# Reading a minibinder interface with a Verticiella OB-fold protein

The target is a ChsH2 C-terminal OB-fold domain-containing protein from Verticiella, or possibly one domain of it: MTQPADPVQPAMYVDAGDGTLDLLFLECGHCGSLSFPASAYGCRQCGAPAEAGRTARRPGRARLRQFATVHQNLSPALPAPYVVGELELAPGLVEEGVLGVADEAGLQPGMAMRAVPVTTADGRYACRFVPAGEAA

The starting design is a 71-residue minibinder: DDDDDYLVGIFHRVGNLTVLFLRYGDRVWVKVDNRIVEIDELEWRSRNEAIVRFEYDGRTYRYPVRFRRLQ

The site spans target strands around Gln66–Val70, Val84–Glu86 and Glu95–Gly97, the Gln72–Leu78 loop, and a largely hydrophobic patch of Tyr13, Phe36, Cys127 and Phe129. Every structure and effect on binding here comes from computation, not experiment.

All mutations are in the binder. Each variant is built on and compared with the reference, the best design so far, and only improvements carry forward.

## 1. Asp5→Asn and Leu70→Arg

Is this variant a tighter or a looser binder than the reference? Neither; predicted affinity is about the same. Loop residue Leu70 packs into the target's hydrophobic patch, whereas charged arginine only grazes target Gln9 and Met12. New contacts elsewhere, including binder Leu7 against target Tyr82, may compensate. Position 5 makes no steady contact either way.

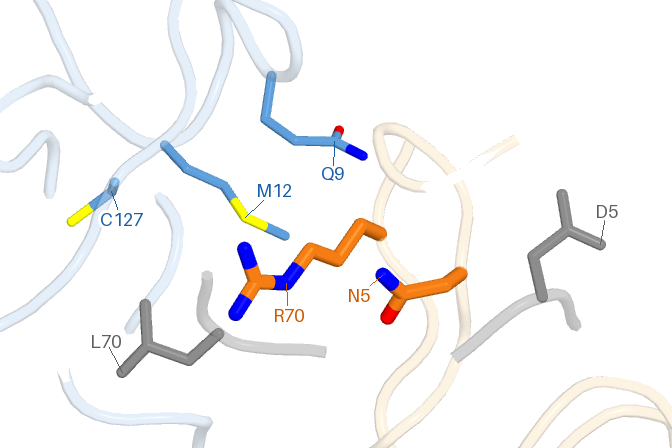
Leu70→Arg and Asp5→Asn near target Gln9, Met12 and Cys127, with the old binder overlaid on the new pose, old side chains gray, new ones orange and target residues blue. The close-ups each come from a single predicted structure, whose polar contacts are dashed; some don't hold up in repeat predictions, and the text doesn't count them.

## 2. Asn34→Ser

Does Asn34→Ser make the binder bind better? No, modelled binding stays about the same. This loop asparagine has no steady target contact, and serine merely brushes target Gln72.

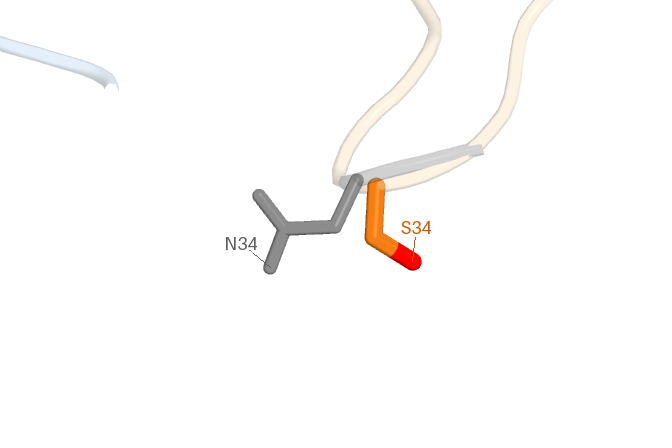
Asn34→Ser, with no target residue close enough to draw.

## 3. Val8→Leu and Leu70→Tyr

Is the binder worse after these mutations? No, it is predicted to bind about as well. Strand residue 8 loses its packing on target Val84, Glu96 and Gly97, while Tyr70 leaves the hydrophobic patch for Glu96 and Gly97. Tyrosine may partly replace the lost valine contacts.

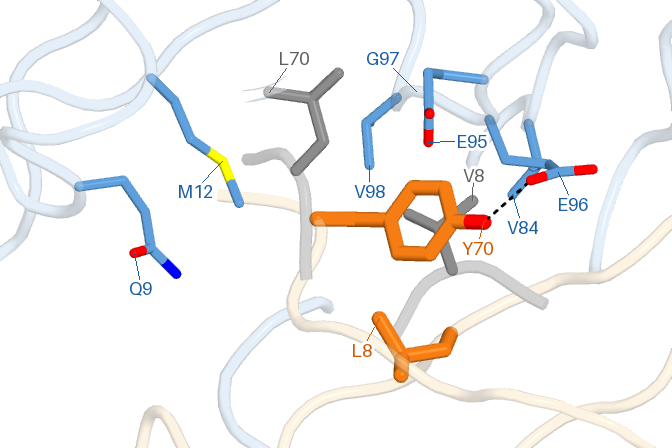
Leu70→Tyr and Val8→Leu around target Val84, Glu96 and Gly97.

## 4. Phe11→Met

Should Phe11→Met be a priority for making? Not particularly; computed binding is essentially unchanged. Phe11, on the first strand, lies against target Gln66–Ala68, Val84–Glu86 and Glu96. Flexible, nonpolar methionine keeps the packing on Gln66–Ala68 and Val84 and the backbone hydrogen bond to Glu96, which apparently suffices.

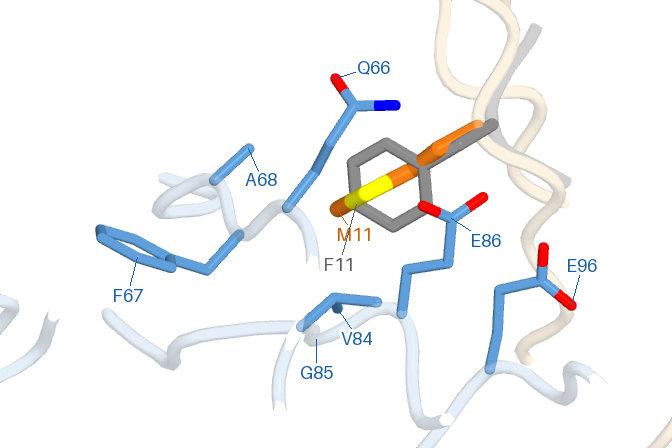
Phe11→Met beside target Phe67, Ala68 and Val84.

## 5. Ile10→Leu and Phe11→Leu

True or false: this pair strengthens binding. False; predicted binding weakens. Previously Ile10 grazed target Glu96 and Phe11 packed broadly. The variant cannot be placed on the target with confidence, so its contacts offer no explanation and neither leucine can be singled out.

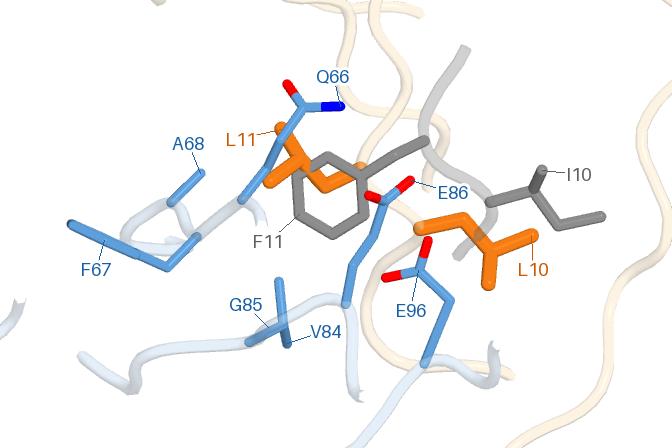
Phe11→Leu and Ile10→Leu near target Phe67, Val84 and Glu96.

## 6. Ile10→Val and Gln71→Ile

Do these mutations tighten or loosen binding? They are predicted to tighten it, and both enter the reference. Terminal Gln71 offered a backbone hydrogen bond to target Tyr13. Isoleucine packs against target Tyr13, Phe36, Leu89, Glu95, Cys127 and Phe129, pairing its backbone with Glu96's, while binder Leu70 leaves Met12 and Phe36. Burying a nonpolar side chain there plausibly explains the gain, since position 10 still only grazes Glu96, though neither mutation is tested alone.

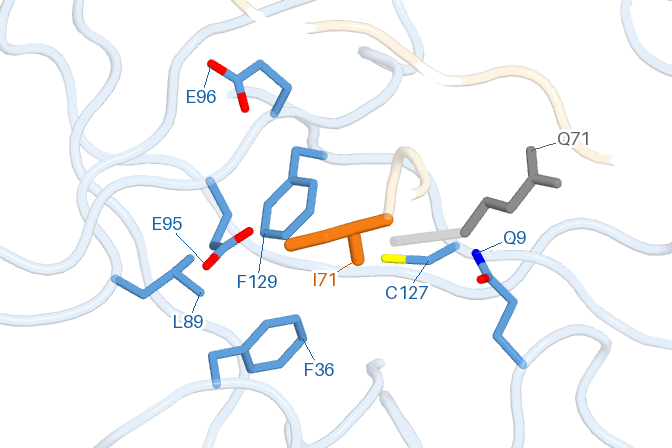
Gln71→Ile among target Phe36, Leu89, Cys127 and Phe129, with the old binder overlaid on the new pose.

## 7. Val10→Ile and Ile36→Arg

Does this pair improve binding? No, the prediction hardly moves. Restored Ile10 packs more closely on target Glu96, while Arg36, in a loop, only skims the target Gln72 that isoleucine rested against. These small changes may be unimportant or may cancel.

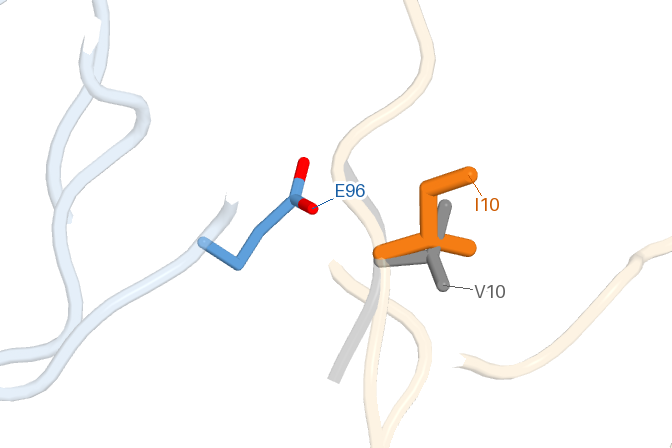
Val10→Ile beside target Glu96.

## 8. Tyr24→Leu and Arg68→Thr

Is this variant a worse binder than the reference? Yes, it is predicted to be worse. On the second strand, Tyr24 covers target Leu74, Ser75 and Pro76, whereas leucine hardly reaches Leu74. Loop residue 68 trades packing and a salt bridge with target Glu95 for a neutral hydrogen bond. Either loss could be responsible.

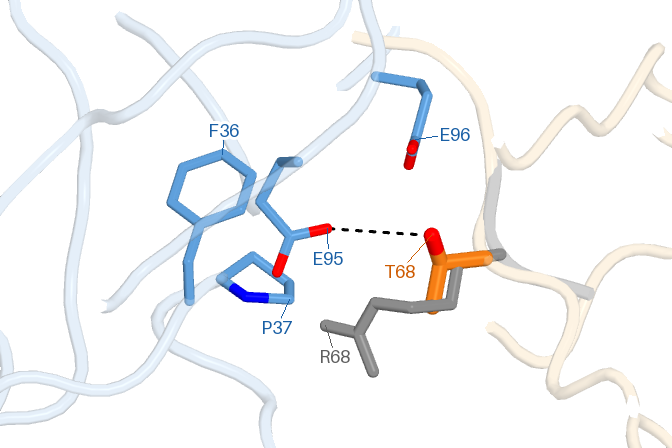
Arg68→Thr near target Glu95 and Glu96.

## 9. Arg69→Gln

Does Arg69→Gln deserve priority? There is no particular reason; expected binding is about the same. This loop arginine packs on target Gln9, and glutamine lightly touches Gln9, Met12 and Glu96. Arg69 has no salt bridge to lose, which may explain the tolerance.

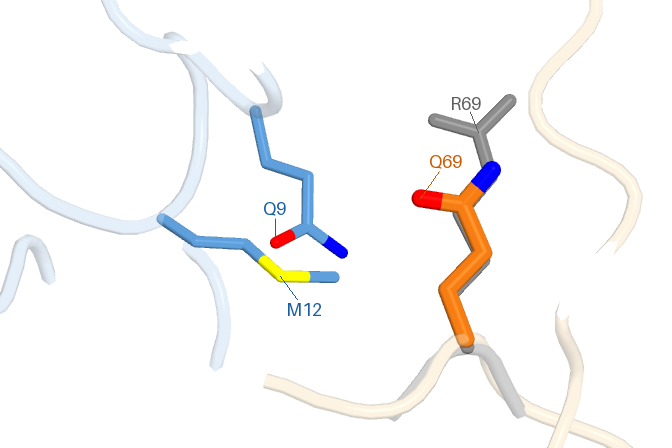
Arg69→Gln beside target Gln9 and Met12.

## 10. Leu7→Lys and Leu22→Phe

True or false: these mutations strengthen binding. False; modelled binding falls. Loop residue Leu7 packs on target Leu74 and Tyr82, but lysine finds no steady contact. Phe22, on the second strand, keeps leucine's target partners, Val70 and Leu74, while binder Tyr24 loses target Pro76. Lost nonpolar packing at position 7 is a likely cause, though the bulkier ring may contribute.

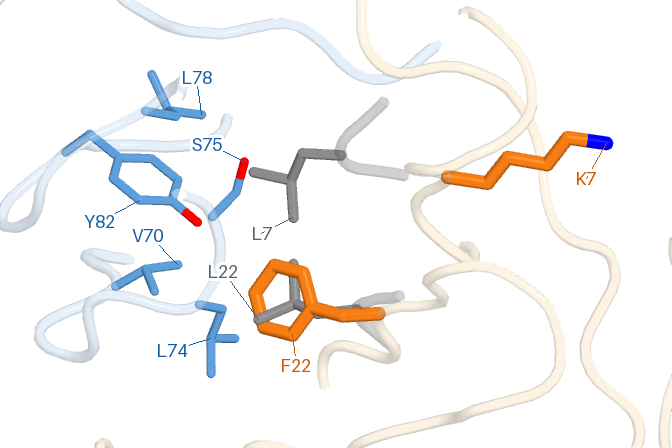
Leu22→Phe and Leu7→Lys around target Val70, Leu74 and Tyr82.

## 11. Lys31→Phe and Arg53→Glu

Is this variant tighter or looser than the reference? Far tighter, by prediction, and both mutations carry forward. On the third strand, Lys31 hydrogen-bonds to the backbone of target Thr69. Phenylalanine instead packs on target Gln72 and Leu74, and binder Asn34 takes over the Thr69 bond. The design thus seems to gain nonpolar burial while keeping a polar contact. Position 53 makes no steady contact, although an indirect effect of its charge reversal remains possible.

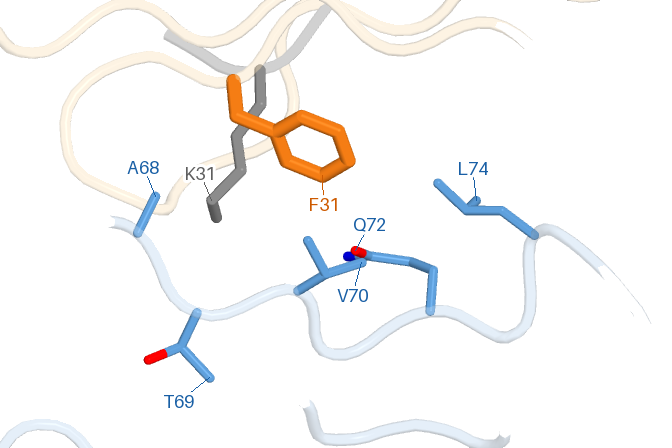
Lys31→Phe near target Thr69, Gln72 and Leu74.

## 12. Leu70→Gln

Does Leu70→Gln help the binder? No, computed binding is far worse. Leu70 now packs on target Val84 and Glu96. Glutamine keeps Glu96 and the backbone hydrogen bond to target Gln9 but loses Val84. Binder Leu20 also loses Val84, and Ile71 loses its backbone bond to target Val98. Arginine and tyrosine were tolerated before Ile71 arrived, so the need for leucine may be specific to this rearranged tail.

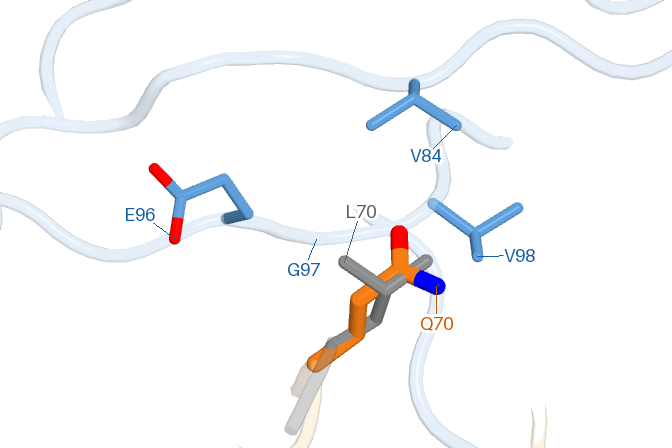
Leu70→Gln beside target Val84, Glu96 and Val98.

## 13. Phe11→Met and Tyr24→Leu

Does this pair leave the binder worse off? No, predicted binding is about level. Methionine again retains much of phenylalanine's packing and the backbone bond to target Glu96. Leu24 keeps target Ser75 but loses Pro76, apparently at little cost.

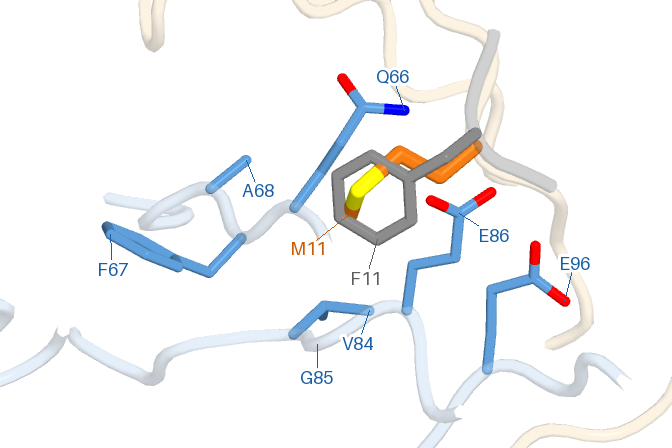
Phe11→Met against target Gln66, Phe67 and Val84.

## 14. Asn34→Ser

Should Asn34→Ser be prioritized on this reference? Yes; predicted binding rises, and serine joins the reference. Unlike in variant 2, Asn34 now touches the target, packing on Ala68 and Thr69 and hydrogen-bonding to Glu104 and the Thr69 backbone. Serine keeps only the Thr69 contacts. Fewer contacts do not explain a gain, but the smaller residue may fit more easily now that this loop meets the target.

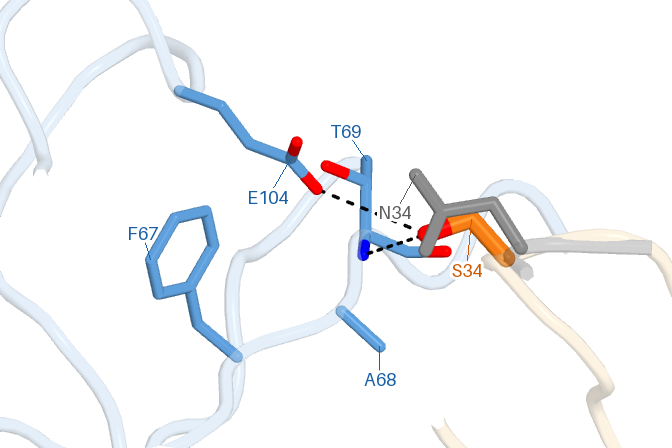
Asn34→Ser near target Ala68, Thr69 and Glu104.

## 15. Tyr24→Leu and Leu42→Val

True or false: this combination strengthens binding. False; the computed result is essentially unchanged. Position 24 again gives up target Pro76 and keeps Ser75, which binder Leu7 now also touches. Position 42, on the fourth strand, has no steady target contact as either residue.

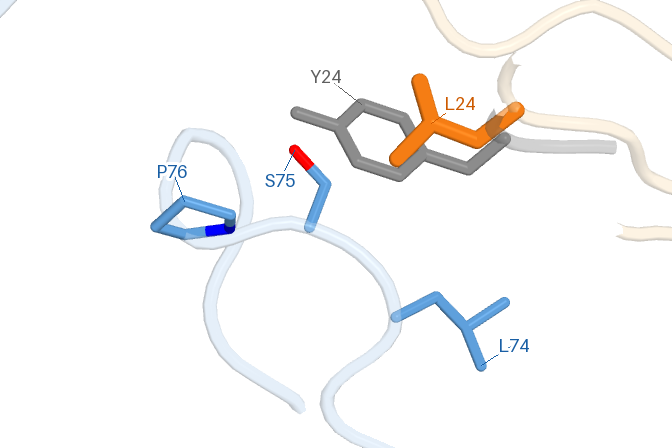
Tyr24→Leu beside target Leu74, Ser75 and Pro76.

## 16. Ile36→Arg and Leu42→Val

Is binding tighter or looser with this pair? Neither; modelled affinity roughly matches the reference. Arginine packs on target Gln72 as isoleucine does, suggesting that this polar neighbor accepts either chemistry. Position 42 stays out of the interface.

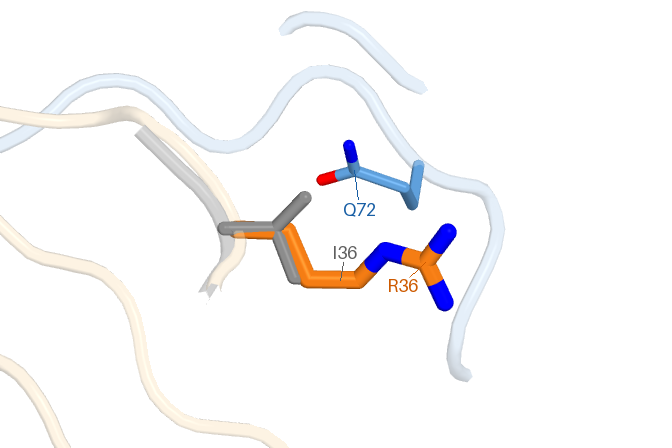
Ile36→Arg beside target Gln72.

## 17. Tyr24→Phe and Phe31→Glu

Do these mutations make a better binder? No, it is predicted to bind far worse. Phe24 preserves packing on target Ser75 and Pro76 and adds Leu74. Glu31, however, gives up the ring's packing on target Val70 and Leu74 for a hydrogen bond to the His71 backbone. A charge beside this nonpolar surface is the likelier culprit, consistent with variant 11.

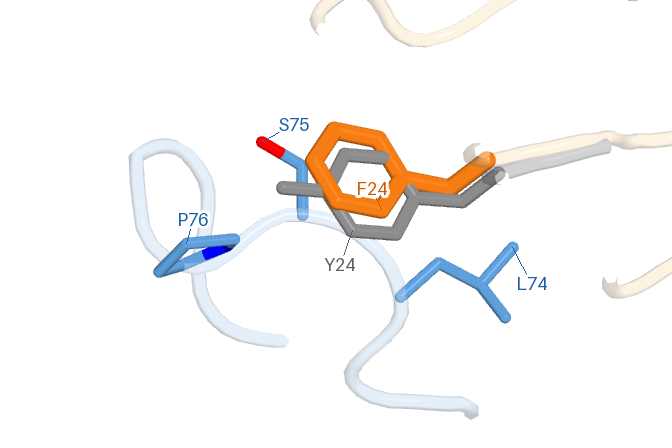
Tyr24→Phe against target Leu74, Ser75 and Pro76.

## 18. Phe11→Tyr

Is the binder worse after Phe11→Tyr? Yes, far worse in the prediction. Tyrosine keeps most of the packing and adds hydrogen bonds to the backbone of target Phe67, Ala68 and Val84. Meanwhile binder Arg13 loses target Gln66, and Ser34 loses its packing on Thr69. Since methionine is tolerated, the hydroxyl may crowd this pocket or cost more to bury than its bonds repay.

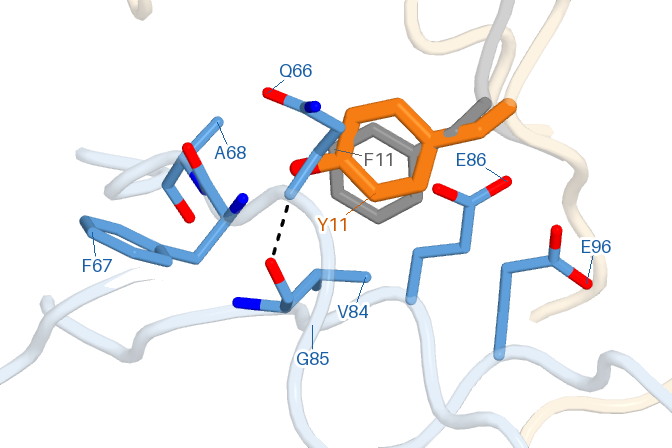
Phe11→Tyr among target Phe67, Ala68 and Val84.

## 19. Tyr24→Leu

Is Tyr24→Leu alone worth prioritizing? Not especially; expected binding stays about the same. Leucine keeps target Ser75 and loses Pro76, so the ring appears dispensable. This points toward Arg68→Thr as the trouble in variant 8, although that reference differed.

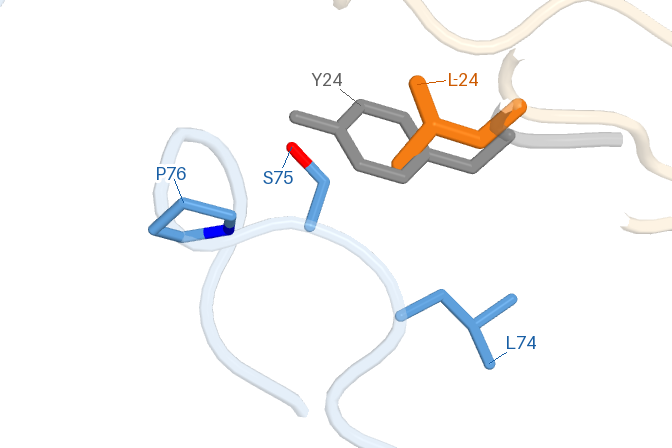
Tyr24→Leu next to target Ser75 and Pro76.

## What this target wants

The best design is variant 14: DDDDDYLVGVFHRVGNLTVLFLRYGDRVWVFVDSRIVEIDELEWRSRNEAIVEFEYDGRTYRYPVRFRRLI

It carries Ile10→Val, Lys31→Phe, Asn34→Ser, Arg53→Glu and Gln71→Ile. Its interface is confidently modelled, and its predicted binding is far better than the starting design's.

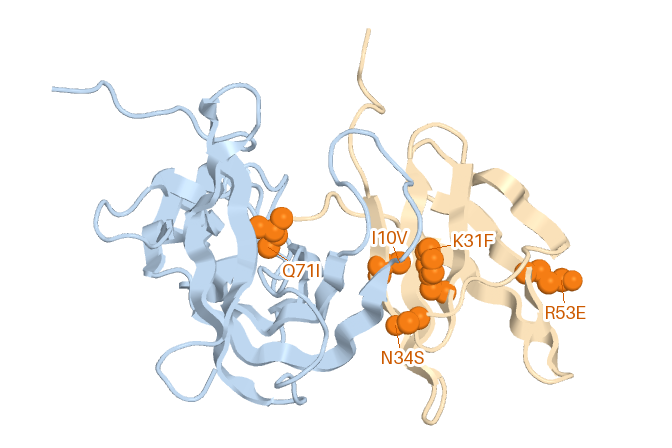
The final complex, with the target pale blue, the binder pale orange and side chains that differ from the start as orange spheres.

The predictions favor nonpolar side chains at the binder's main contact points: phenylalanine or methionine at 11 against target Phe67 and Val84, phenylalanine at 31 against Val70 and Leu74, leucine at 70 against Val84, and isoleucine at 71 in the Tyr13–Phe36–Cys127–Phe129 patch. They also favor a small serine at 34 to bond with the target Thr69 backbone. Leu7 near target Tyr82 and Arg68 opposite acidic Glu95 and Glu96 look worth keeping, although the evidence for these, as for 31 and 71, comes from paired mutations. Binder positions 24, 36, 42 and 69 tolerate the alternatives tried.

The predictions argue against tyrosine at 11, glutamine at 70 and, less directly, charge at 7 or 31. On this surface, new hydrogen bonds appear to be poor compensation for disturbed nonpolar packing.